# Side chains at the interface: a minibinder for a Streptomycetaceae recombinase

We start with a 63-residue minibinder, a helix and three strands, set against a recombinase from Streptomycetaceae, possibly just one domain of that protein. Every structure and binding effect we discuss is predicted by computation, with no experiment behind it.

The target: MVRKYDYDHREALGAQLHLPVTERICPLCGHVAMRNYHHEKYGRTEPAWINYLWCGNCHAYSSSFTGAGRKMVEGDPLLDEFGDRISEIFNDPERLLKILDGYWKAGKLPQTISRRPRGH

The starting binder: QVDEDEVIEIALKIILELEEEEEEDDDIDYNFNYFEEDGEIIIRIYVITPNETRKIIVIIPLQ

Backbone model:
Amino acid sequence: MVRKYDYDHREALGAQLHLPVTERICPLCGHVAMRNYHHEKYGRTEPAWINYLWCGNCHAYSSSFTGAGRKMVEGDPLLDEFGDRISEIFNDPERLLKILDGYWKAGKLPQTISRRPRGH
Amino acid sequence: QVDEDEVIEIALKIILELEEEEEEDDDIDYNFNYFEEDGEIIIRIYVITPNETRKIIVIIPLQ
Repeated sequence: MVRKYDYDHREALGAQLHLPVTERICPLCGHVAMRNYHHEKYGRTEPAWINYLWCGNCHAYSSSFTGAGRKMVEGDPLLDEFGDRISEIFNDPERLLKILDGYWKAGKLPQTISRRPRGH
Repeated sequence: QVDEDEVIEIALKIILELEEEEEEDDDIDYNFNYFEEDGEIIIRIYVITPNETRKIIVIIPLQ
């Protein structure tokens, strides 16, 4: 069963965003088991990254967005596997989390993340 | 129903304005989510530094 974090849980997770994901505490079950996945989303005028954040122990999850242009995420195992059909996976959270856990266990997640310096 | 792309565009514009300050540290990152409550869109923008996370609340009435 897949449970979406409520807004209070999202607040608690938000307060931990400066920590490495593997150090973050699940606000629902209390385990240090948070995992994440980033997918590039193209908006109308500005690109954004969707960040899925879930607990590997209880599978509660949330999604959020990361800021403009400076974040660089290398590789996307979900996109590699499903290509144009990736939206089918995003529409099925239980299936999505099962697949993402598989990638995590296989070492395909977490993705490598870097930031470019802002130019003037 | 809420148009997610429009909310993302608004949030990204705010983030870009925050990033355009010449004194802004390159170690700052941003994350946001949103939800609908009582006819308004509430956008939570997290400003992430190496030592802490701060929150900015943006409220947009649905029209």

The binder's first strand pairs with the target backbone at Phe65 and Gly67. Its helix covers target Phe65 and the patch around Ala48 and Ala68, while its other strands face target Glu11, Gly14, Leu17 and His18. Acidic binder residues reach target Lys41, Arg44, Arg70, Lys71 and Arg118.

A script chooses the swaps, and each trial is compared with the current lead, the best design so far. Swaps are always in the binder.

## Trial 1: Glu19Lys + Phe32Ala + Arg44Gln + Glu52Val

Glu19Lys + Phe32Ala + Arg44Gln + Glu52Val gives a poorer predicted binder, and we keep the starting design. No reliable placement emerges, so we can only consider what is removed: the Phe32 ring against target Phe65, and the binder's Arg44 salt bridge to target Glu11. Either could matter.

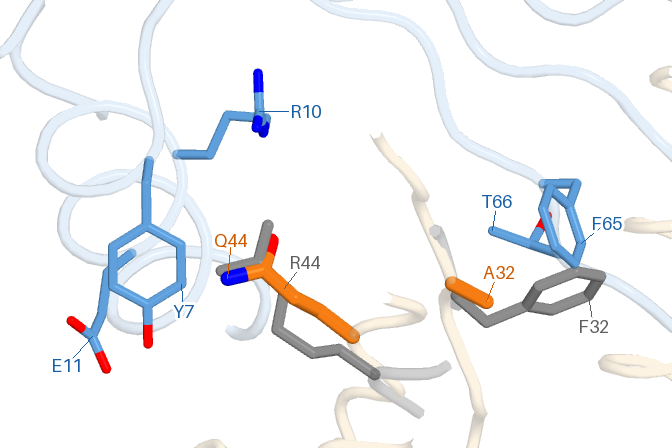
Arg44Gln and Phe32Ala near target Glu11 and Phe65, with old side chains in gray, new ones in orange and target residues in blue. Each close-up shows one of several predicted models, with close polar atoms joined by dashes; a bond that most other predictions lack is treated as absent in the text.

## Trial 2: Tyr46Phe + Glu52Ser

Tyr46Phe + Glu52Ser leaves predicted binding about level, and the current lead stays. On the second strand, phenylalanine lies against target Gly14 and Leu17 just as tyrosine does, suggesting that the hydroxyl is dispensable. Position 52 only grazes target His18 either way.

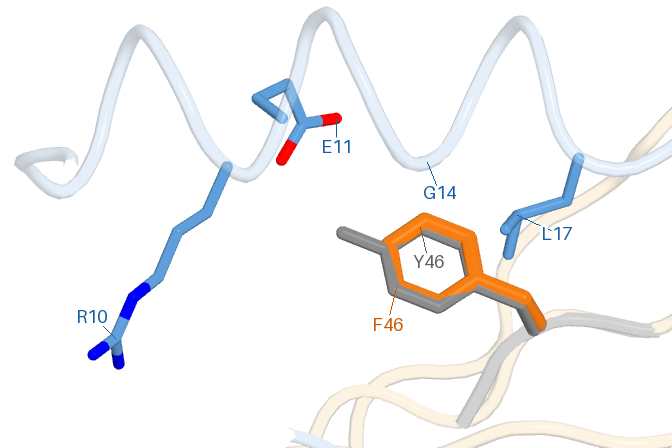
Tyr46Phe beside target Gly14 and Leu17.

## Trial 3: Asn51Asp + Thr53Val

Asn51Asp + Thr53Val is favored by the calculation and becomes the current lead. On the third strand, Thr53 hydrogen-bonds to target His18; valine, similar in shape but nonpolar, instead nestles against target Leu17 and His18. Position 51 stays peripheral. Hydrophobic packing is a plausible explanation, though the swaps are not tested separately.

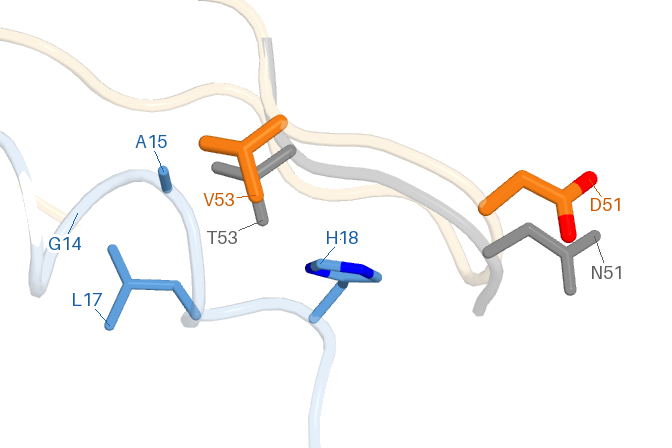
Thr53Val and Asn51Asp near target Leu17 and His18.

## Trial 4: Asp25Arg + Glu52Ile

With Asp25Arg + Glu52Ile, the prediction hardly moves, so neither is kept. Binder loop position 25 trades a backbone hydrogen bond with target Arg118 for one with target Arg70, and position 52 remains marginal. Even a charge reversal seems tolerable here.

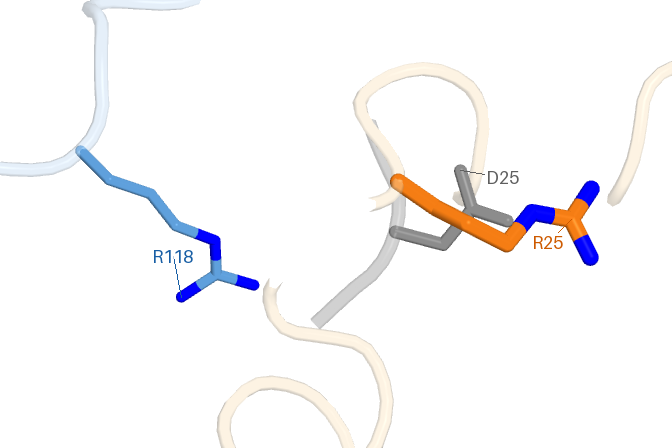
Asp25Arg near target Arg118.

## Trial 5: Leu12Lys + Asn31Ser

Leu12Lys + Asn31Ser is a predicted loss, and we set it aside. In the helix, lysine gains a hydrogen bond to the target's Glu46 backbone but gives up leucine's contact with target Gly67. On the first strand, serine loses asparagine's packing against target Leu17 and Thr66 and its hydrogen bond to target Ser64. A looser fit at either site could be responsible.

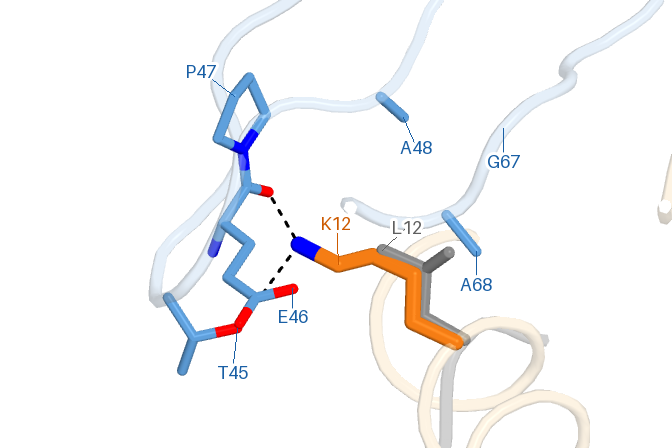
Leu12Lys among target Glu46, Gly67 and Ala68.

## Trial 6: Glu4Gln + Pro50Gln

Glu4Gln + Pro50Gln is neutral in the calculation and is not adopted. Gln4 loses the helix's salt bridge from that position to target Lys41 and drifts from target Phe65; position 50 stays at the fringe. Binder Glu22 gains salt bridges to target Arg70 and Arg118, which may compensate.

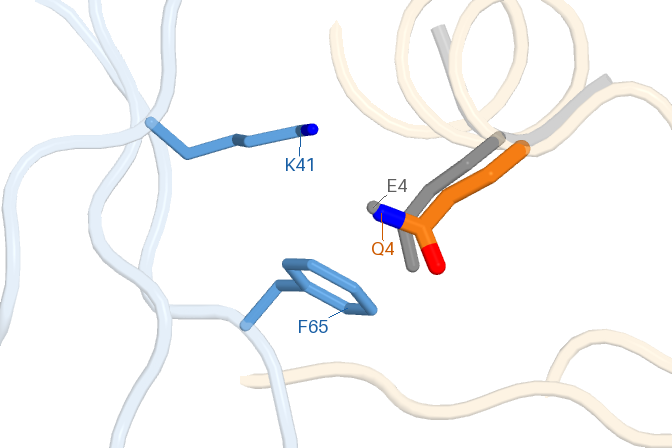
Glu4Gln beside target Lys41 and Phe65.

## Trial 7: Glu9Gln + Glu19Ser + Tyr46Arg + Lys55Glu

Glu9Gln + Glu19Ser + Tyr46Arg + Lys55Glu is expected to be a much weaker binder, and is dropped. The model cannot dock it convincingly. Arginine replaces a ring lying on target Gly14 and Leu17, and an acid replaces the lysine paired with target Glu11. Both look unfavorable, but we cannot apportion blame.

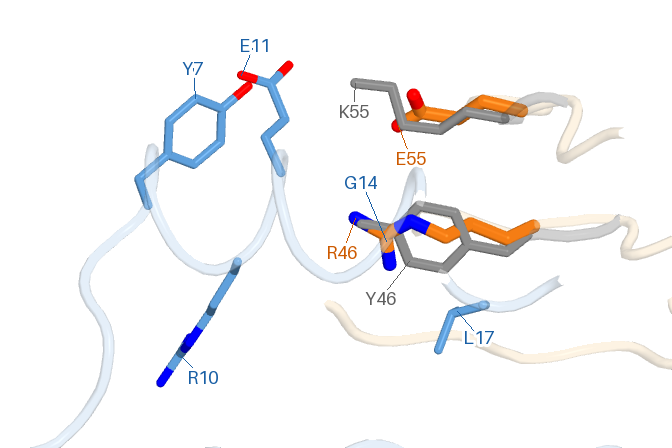
Tyr46Arg and Lys55Glu near target Glu11, Gly14 and Leu17.

## Trial 8: Glu6Arg + Asp26Phe

Glu6Arg + Asp26Phe makes little predicted difference, so the current lead stands. Neither new side chain holds a steady contact, and the binder's Asp26 salt bridges to target Arg70 and Arg118 disappear. Such exposed charge pairs may be worth little, since water competes for them.

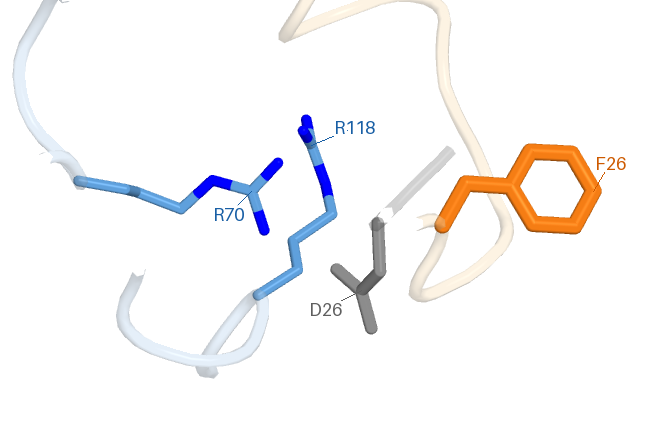
Asp26Phe near target Arg70 and Arg118.

## Trial 9: Asn33Phe + Tyr46Phe

Asn33Phe + Tyr46Phe yields a better predicted binder, and we carry both forward. On the first strand, Asn33 rests on target Ser64, whereas phenylalanine reaches target Tyr7 and Arg10, neighbors well suited to an aromatic ring. Phe46 preserves the packing on target Gly14 and Leu17. Because Tyr46Phe appeared in a neutral pair earlier, Phe33 is the likelier contributor.

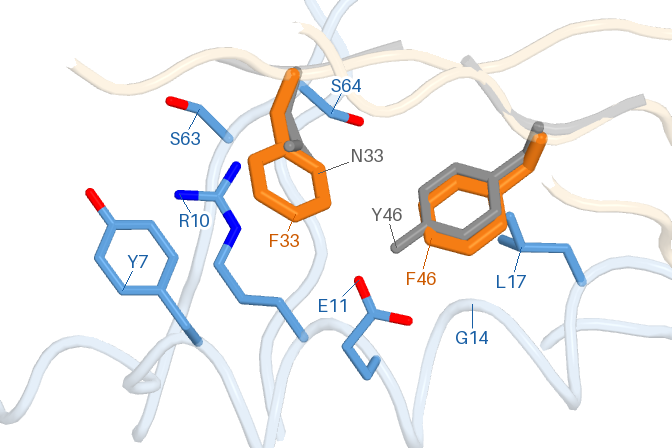
Asn33Phe and Tyr46Phe near target Tyr7, Arg10, Gly14 and Leu17.

## Trial 10: Phe32Leu + Phe35Ala

The calculation disfavors Phe32Leu + Phe35Ala, and both rings stay. Leu32 keeps the backbone pairing and packing with target Phe65. Ala35, however, cannot reach target Tyr7 as phenylalanine does, and binder Phe33 loses that contact too. The first strand's rings may support one another.

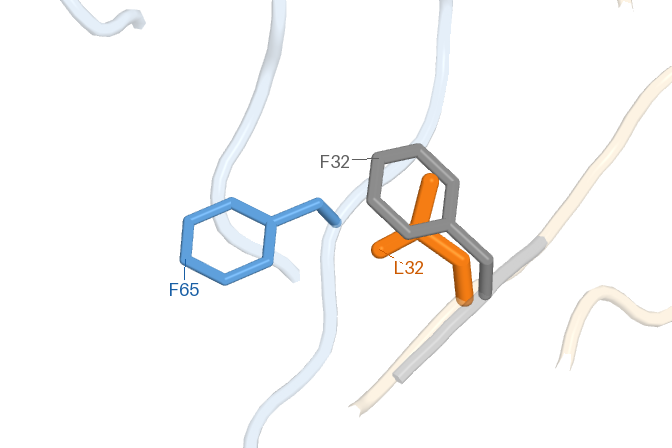
Phe32Leu against target Phe65.

## Trial 11: Glu9Thr + Glu24Arg + Phe32Arg + Phe35Lys

Glu9Thr + Glu24Arg + Phe32Arg + Phe35Lys brings a large predicted loss and goes no further. There is no trustworthy bound structure. Positive charges replace the rings facing target Phe65 and Tyr7, probably a poor match for aromatic patches amid basic residues. The glutamate that hydrogen-bonds to target Arg44 and Thr45 is also gone.

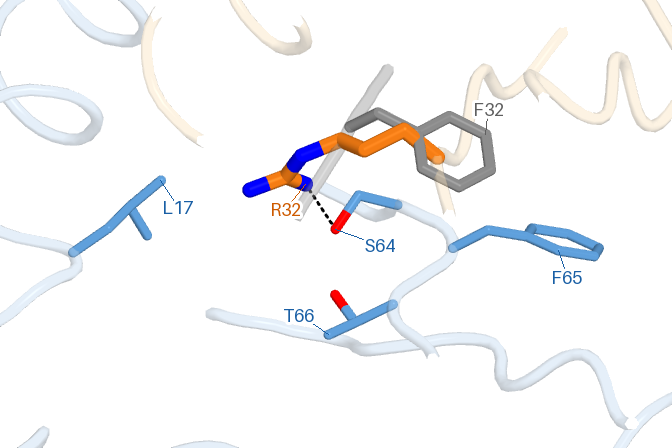
Phe32Arg near target Phe65.

## Trial 12: Asn31Thr + Phe32Ala

Asn31Thr + Phe32Ala is strongly disfavored by the calculation, and we discard it. Thr31 retains the hydrogen bond to target Ser64 but loses contact with target Leu17. Ala32 still pairs with and touches target Phe65, although a methyl group buries far less surface than a ring. Binder Glu4 also loses target Lys41 and Phe65. Backbone pairing alone appears insufficient.

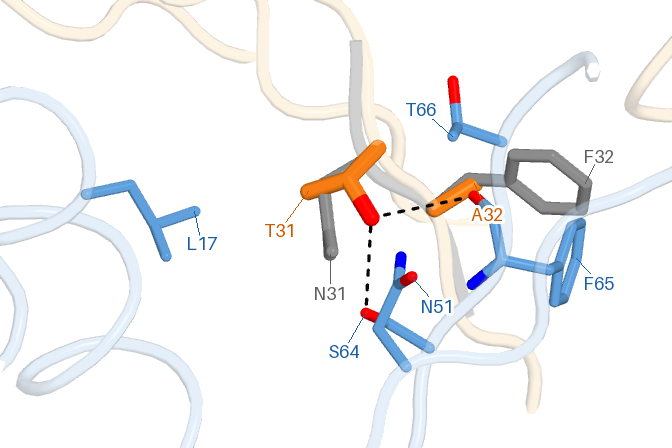
Asn31Thr and Phe32Ala near target Leu17, Ser64 and Phe65.

## Trial 13: Glu24Ala + Phe33Ile + Arg44Trp + Val53Met

Glu24Ala + Phe33Ile + Arg44Trp + Val53Met makes a far poorer predicted binder, so the current lead holds. Ile33 loses target Tyr7, Trp44 touches target Glu11 without a salt bridge, and Met53 leaves target Leu17 and His18 for Ala15. Ala24 adds a backbone hydrogen bond to target Arg118. Greasy side chains, it seems, still need the shape to fit.

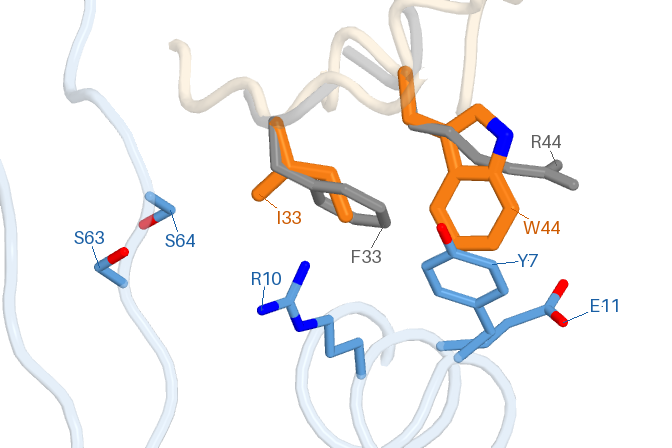
Phe33Ile and Arg44Trp near target Tyr7, Arg10 and Glu11.

## Trial 14: Glu9Asp + Asp25Gly

Glu9Asp + Asp25Gly is a predicted gain and gives us a new current lead. Glu9 hydrogen-bonds along the target loop at Arg44 and Thr45; the shorter aspartate forms a salt bridge with target Arg44 instead. Binder Asp5 also gains salt bridges to target Lys41 and Arg44, while Gly25 has no lasting contact. Better charge pairing along the helix may explain the result, though glycine could help by freeing the loop.

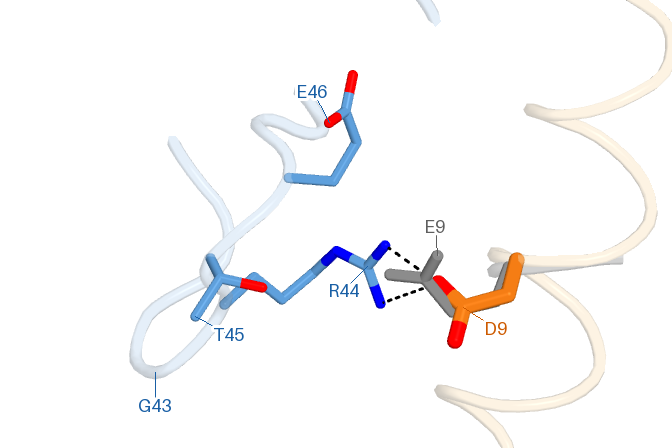
Glu9Asp beside target Arg44 and Thr45.

## Trial 15: Gln1Asn + Tyr30Phe

Predicted binding is essentially unchanged by Gln1Asn + Tyr30Phe, and we keep neither. Position 1 stays clear of the target. Phe30 retains a backbone hydrogen bond to target Thr66 but loses the pairing with target Gly67, at no apparent net cost.

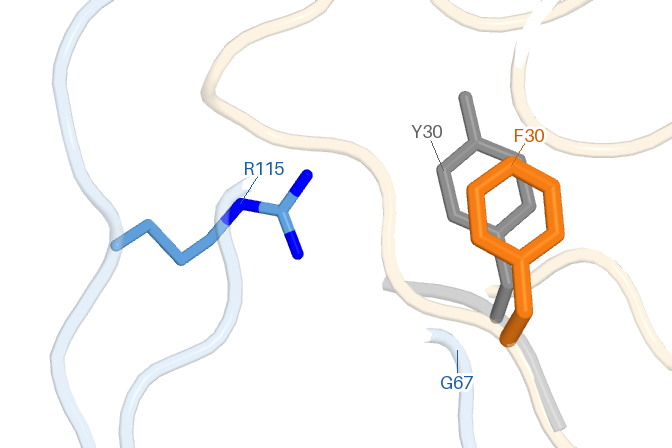
Tyr30Phe near target Gly67.

## Trial 16: Leu12Phe + Tyr30Phe + Lys55Gly + Ile57Thr

Leu12Phe + Tyr30Phe + Lys55Gly + Ile57Thr is expected to be a stronger binder, and all four enter the current lead. Leu12 touches only target Ala68, while phenylalanine spreads over target Ala48, Gly67 and Ala68, small residues that leave room for a ring. Phe30 behaves as before, Gly55 gives up the salt bridge to target Glu11, and position 57 makes no steady contact. Binder Phe46 and Val53 gain packing on target Glu11 and Ala15, respectively. Phe12 is an appealing explanation, but it is not isolated.

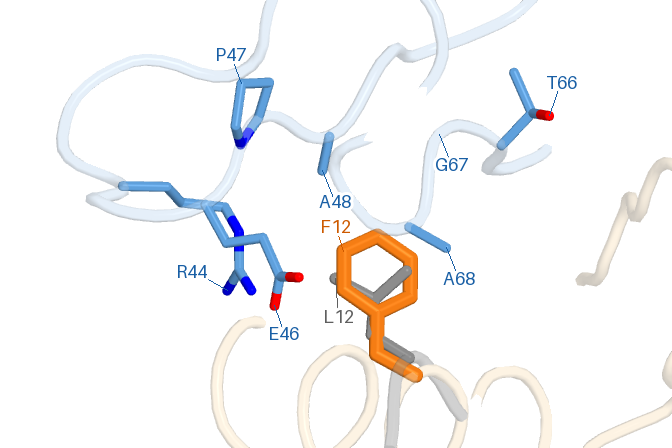
Leu12Phe over target Ala48, Gly67 and Ala68.

## Trial 17: Glu4Ser + Glu20Arg + Phe30His + Phe33Tyr

Glu4Ser + Glu20Arg + Phe30His + Phe33Tyr comes out as a predicted loss and is left behind. Tyr33 keeps the ring contacts and adds a hydrogen bond to target Glu11, and His30 keeps its backbone bond. But Ser4 loses the salt bridge to target Lys41 and the packing on target Phe65, while Arg20 makes no steady contact. Binder Glu19 and Asp26 both release target Arg70. The losses may simply add up.

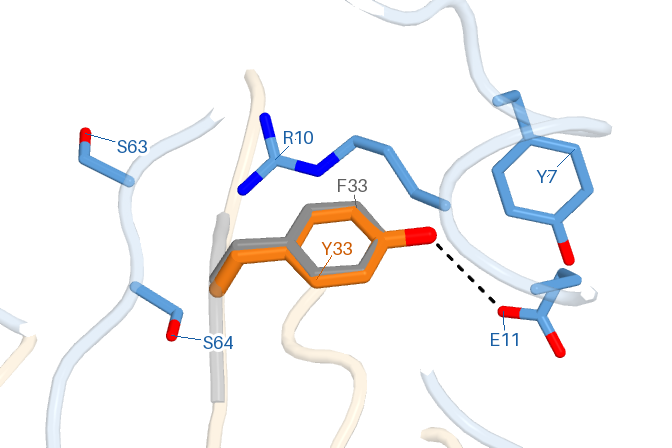
Phe33Tyr beside target Tyr7, Arg10 and Glu11.

## Trial 18: Asp9Glu + Phe46Val

We see a steep predicted loss with Asp9Glu + Phe46Val, and keep the current lead. No dependable complex forms in the model. Earlier designs dock with Glu9, so suspicion falls on Val46, which is probably too short to cover target Glu11, Gly14 and Leu17 as a ring does.

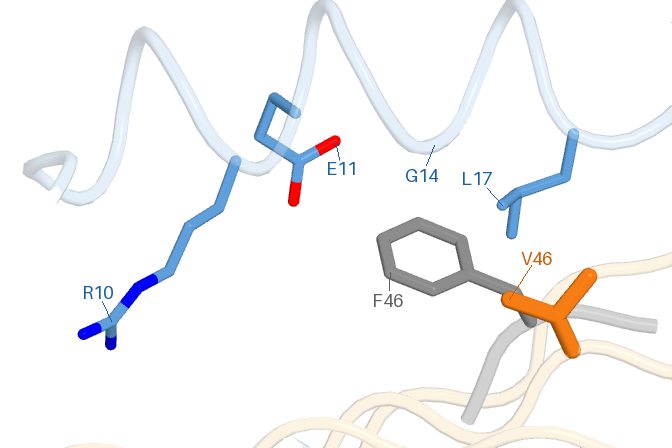
Phe46Val near target Glu11, Gly14 and Leu17.

## Trial 19: Phe33Met + Arg44Gln + Ile48Thr + Glu52Asp

Phe33Met + Arg44Gln + Ile48Thr + Glu52Asp is heavily disfavored by the calculation and is not carried forward. Met33 loses target Tyr7. Gln44 touches that tyrosine and hydrogen-bonds to target Arg10 and Glu11, but forfeits the salt bridge. Thr48 keeps target His18 and loses Leu17, while position 52 remains marginal. The new hydrogen bonds apparently cannot offset these losses.

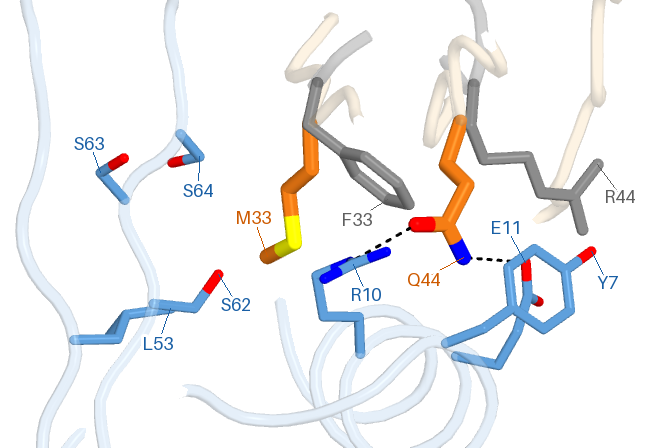
Phe33Met and Arg44Gln near target Tyr7, Arg10 and Glu11.

## The final design and what the target wants

Our best design comes from trial 16. It is a much better predicted binder than the start, with a confidently modelled interface, and carries Glu9Asp + Leu12Phe + Asp25Gly + Tyr30Phe + Asn33Phe + Tyr46Phe + Asn51Asp + Thr53Val + Lys55Gly + Ile57Thr.

Its sequence: QVDEDEVIDIAFKIILELEEEEEEGDDIDFNFFYFEEDGEIIIRIFVITPDEVRGITVIIPLQ

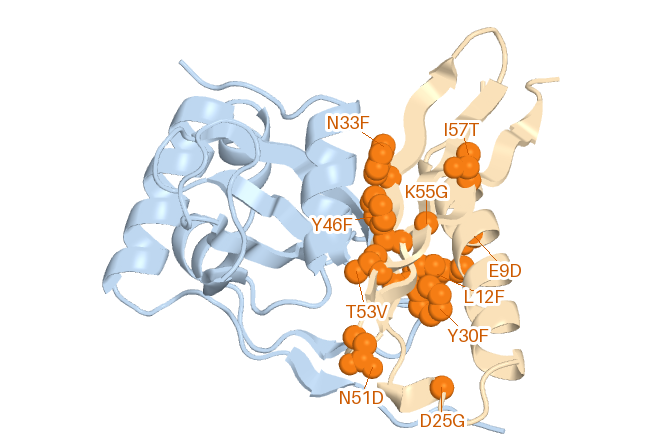
The final complex, with the target in pale blue, the binder in pale orange and side chains that differ from the start as orange spheres.

The predictions favor a strand paired with the target backbone and lined with rings: binder Phe32 on target Phe65, Phe33 on target Tyr7 and Arg10, and Phe35 on target Tyr7. Binder Asn31 adds a hydrogen bond to target Ser64. They also favor rings over the target's small residues, with binder Phe12 covering Ala48, Gly67 and Ala68, and either phenylalanine or tyrosine at binder position 46 covering Gly14 and Leu17. Branched hydrophobic residues, binder Ile48 and Val53, suit target Leu17 and His18.

Around this core, the predictions favor acids at binder positions 4, 5 and 9 facing target Lys41 and Arg44, and the binder's own Arg44 facing target Glu11. Binder positions 25, 26 and 52 look forgiving. What to avoid, bearing in mind that these swaps come in groups, is shrinking the core side chains or putting charges in place of its hydrophobic residues, even when a new hydrogen bond comes in return.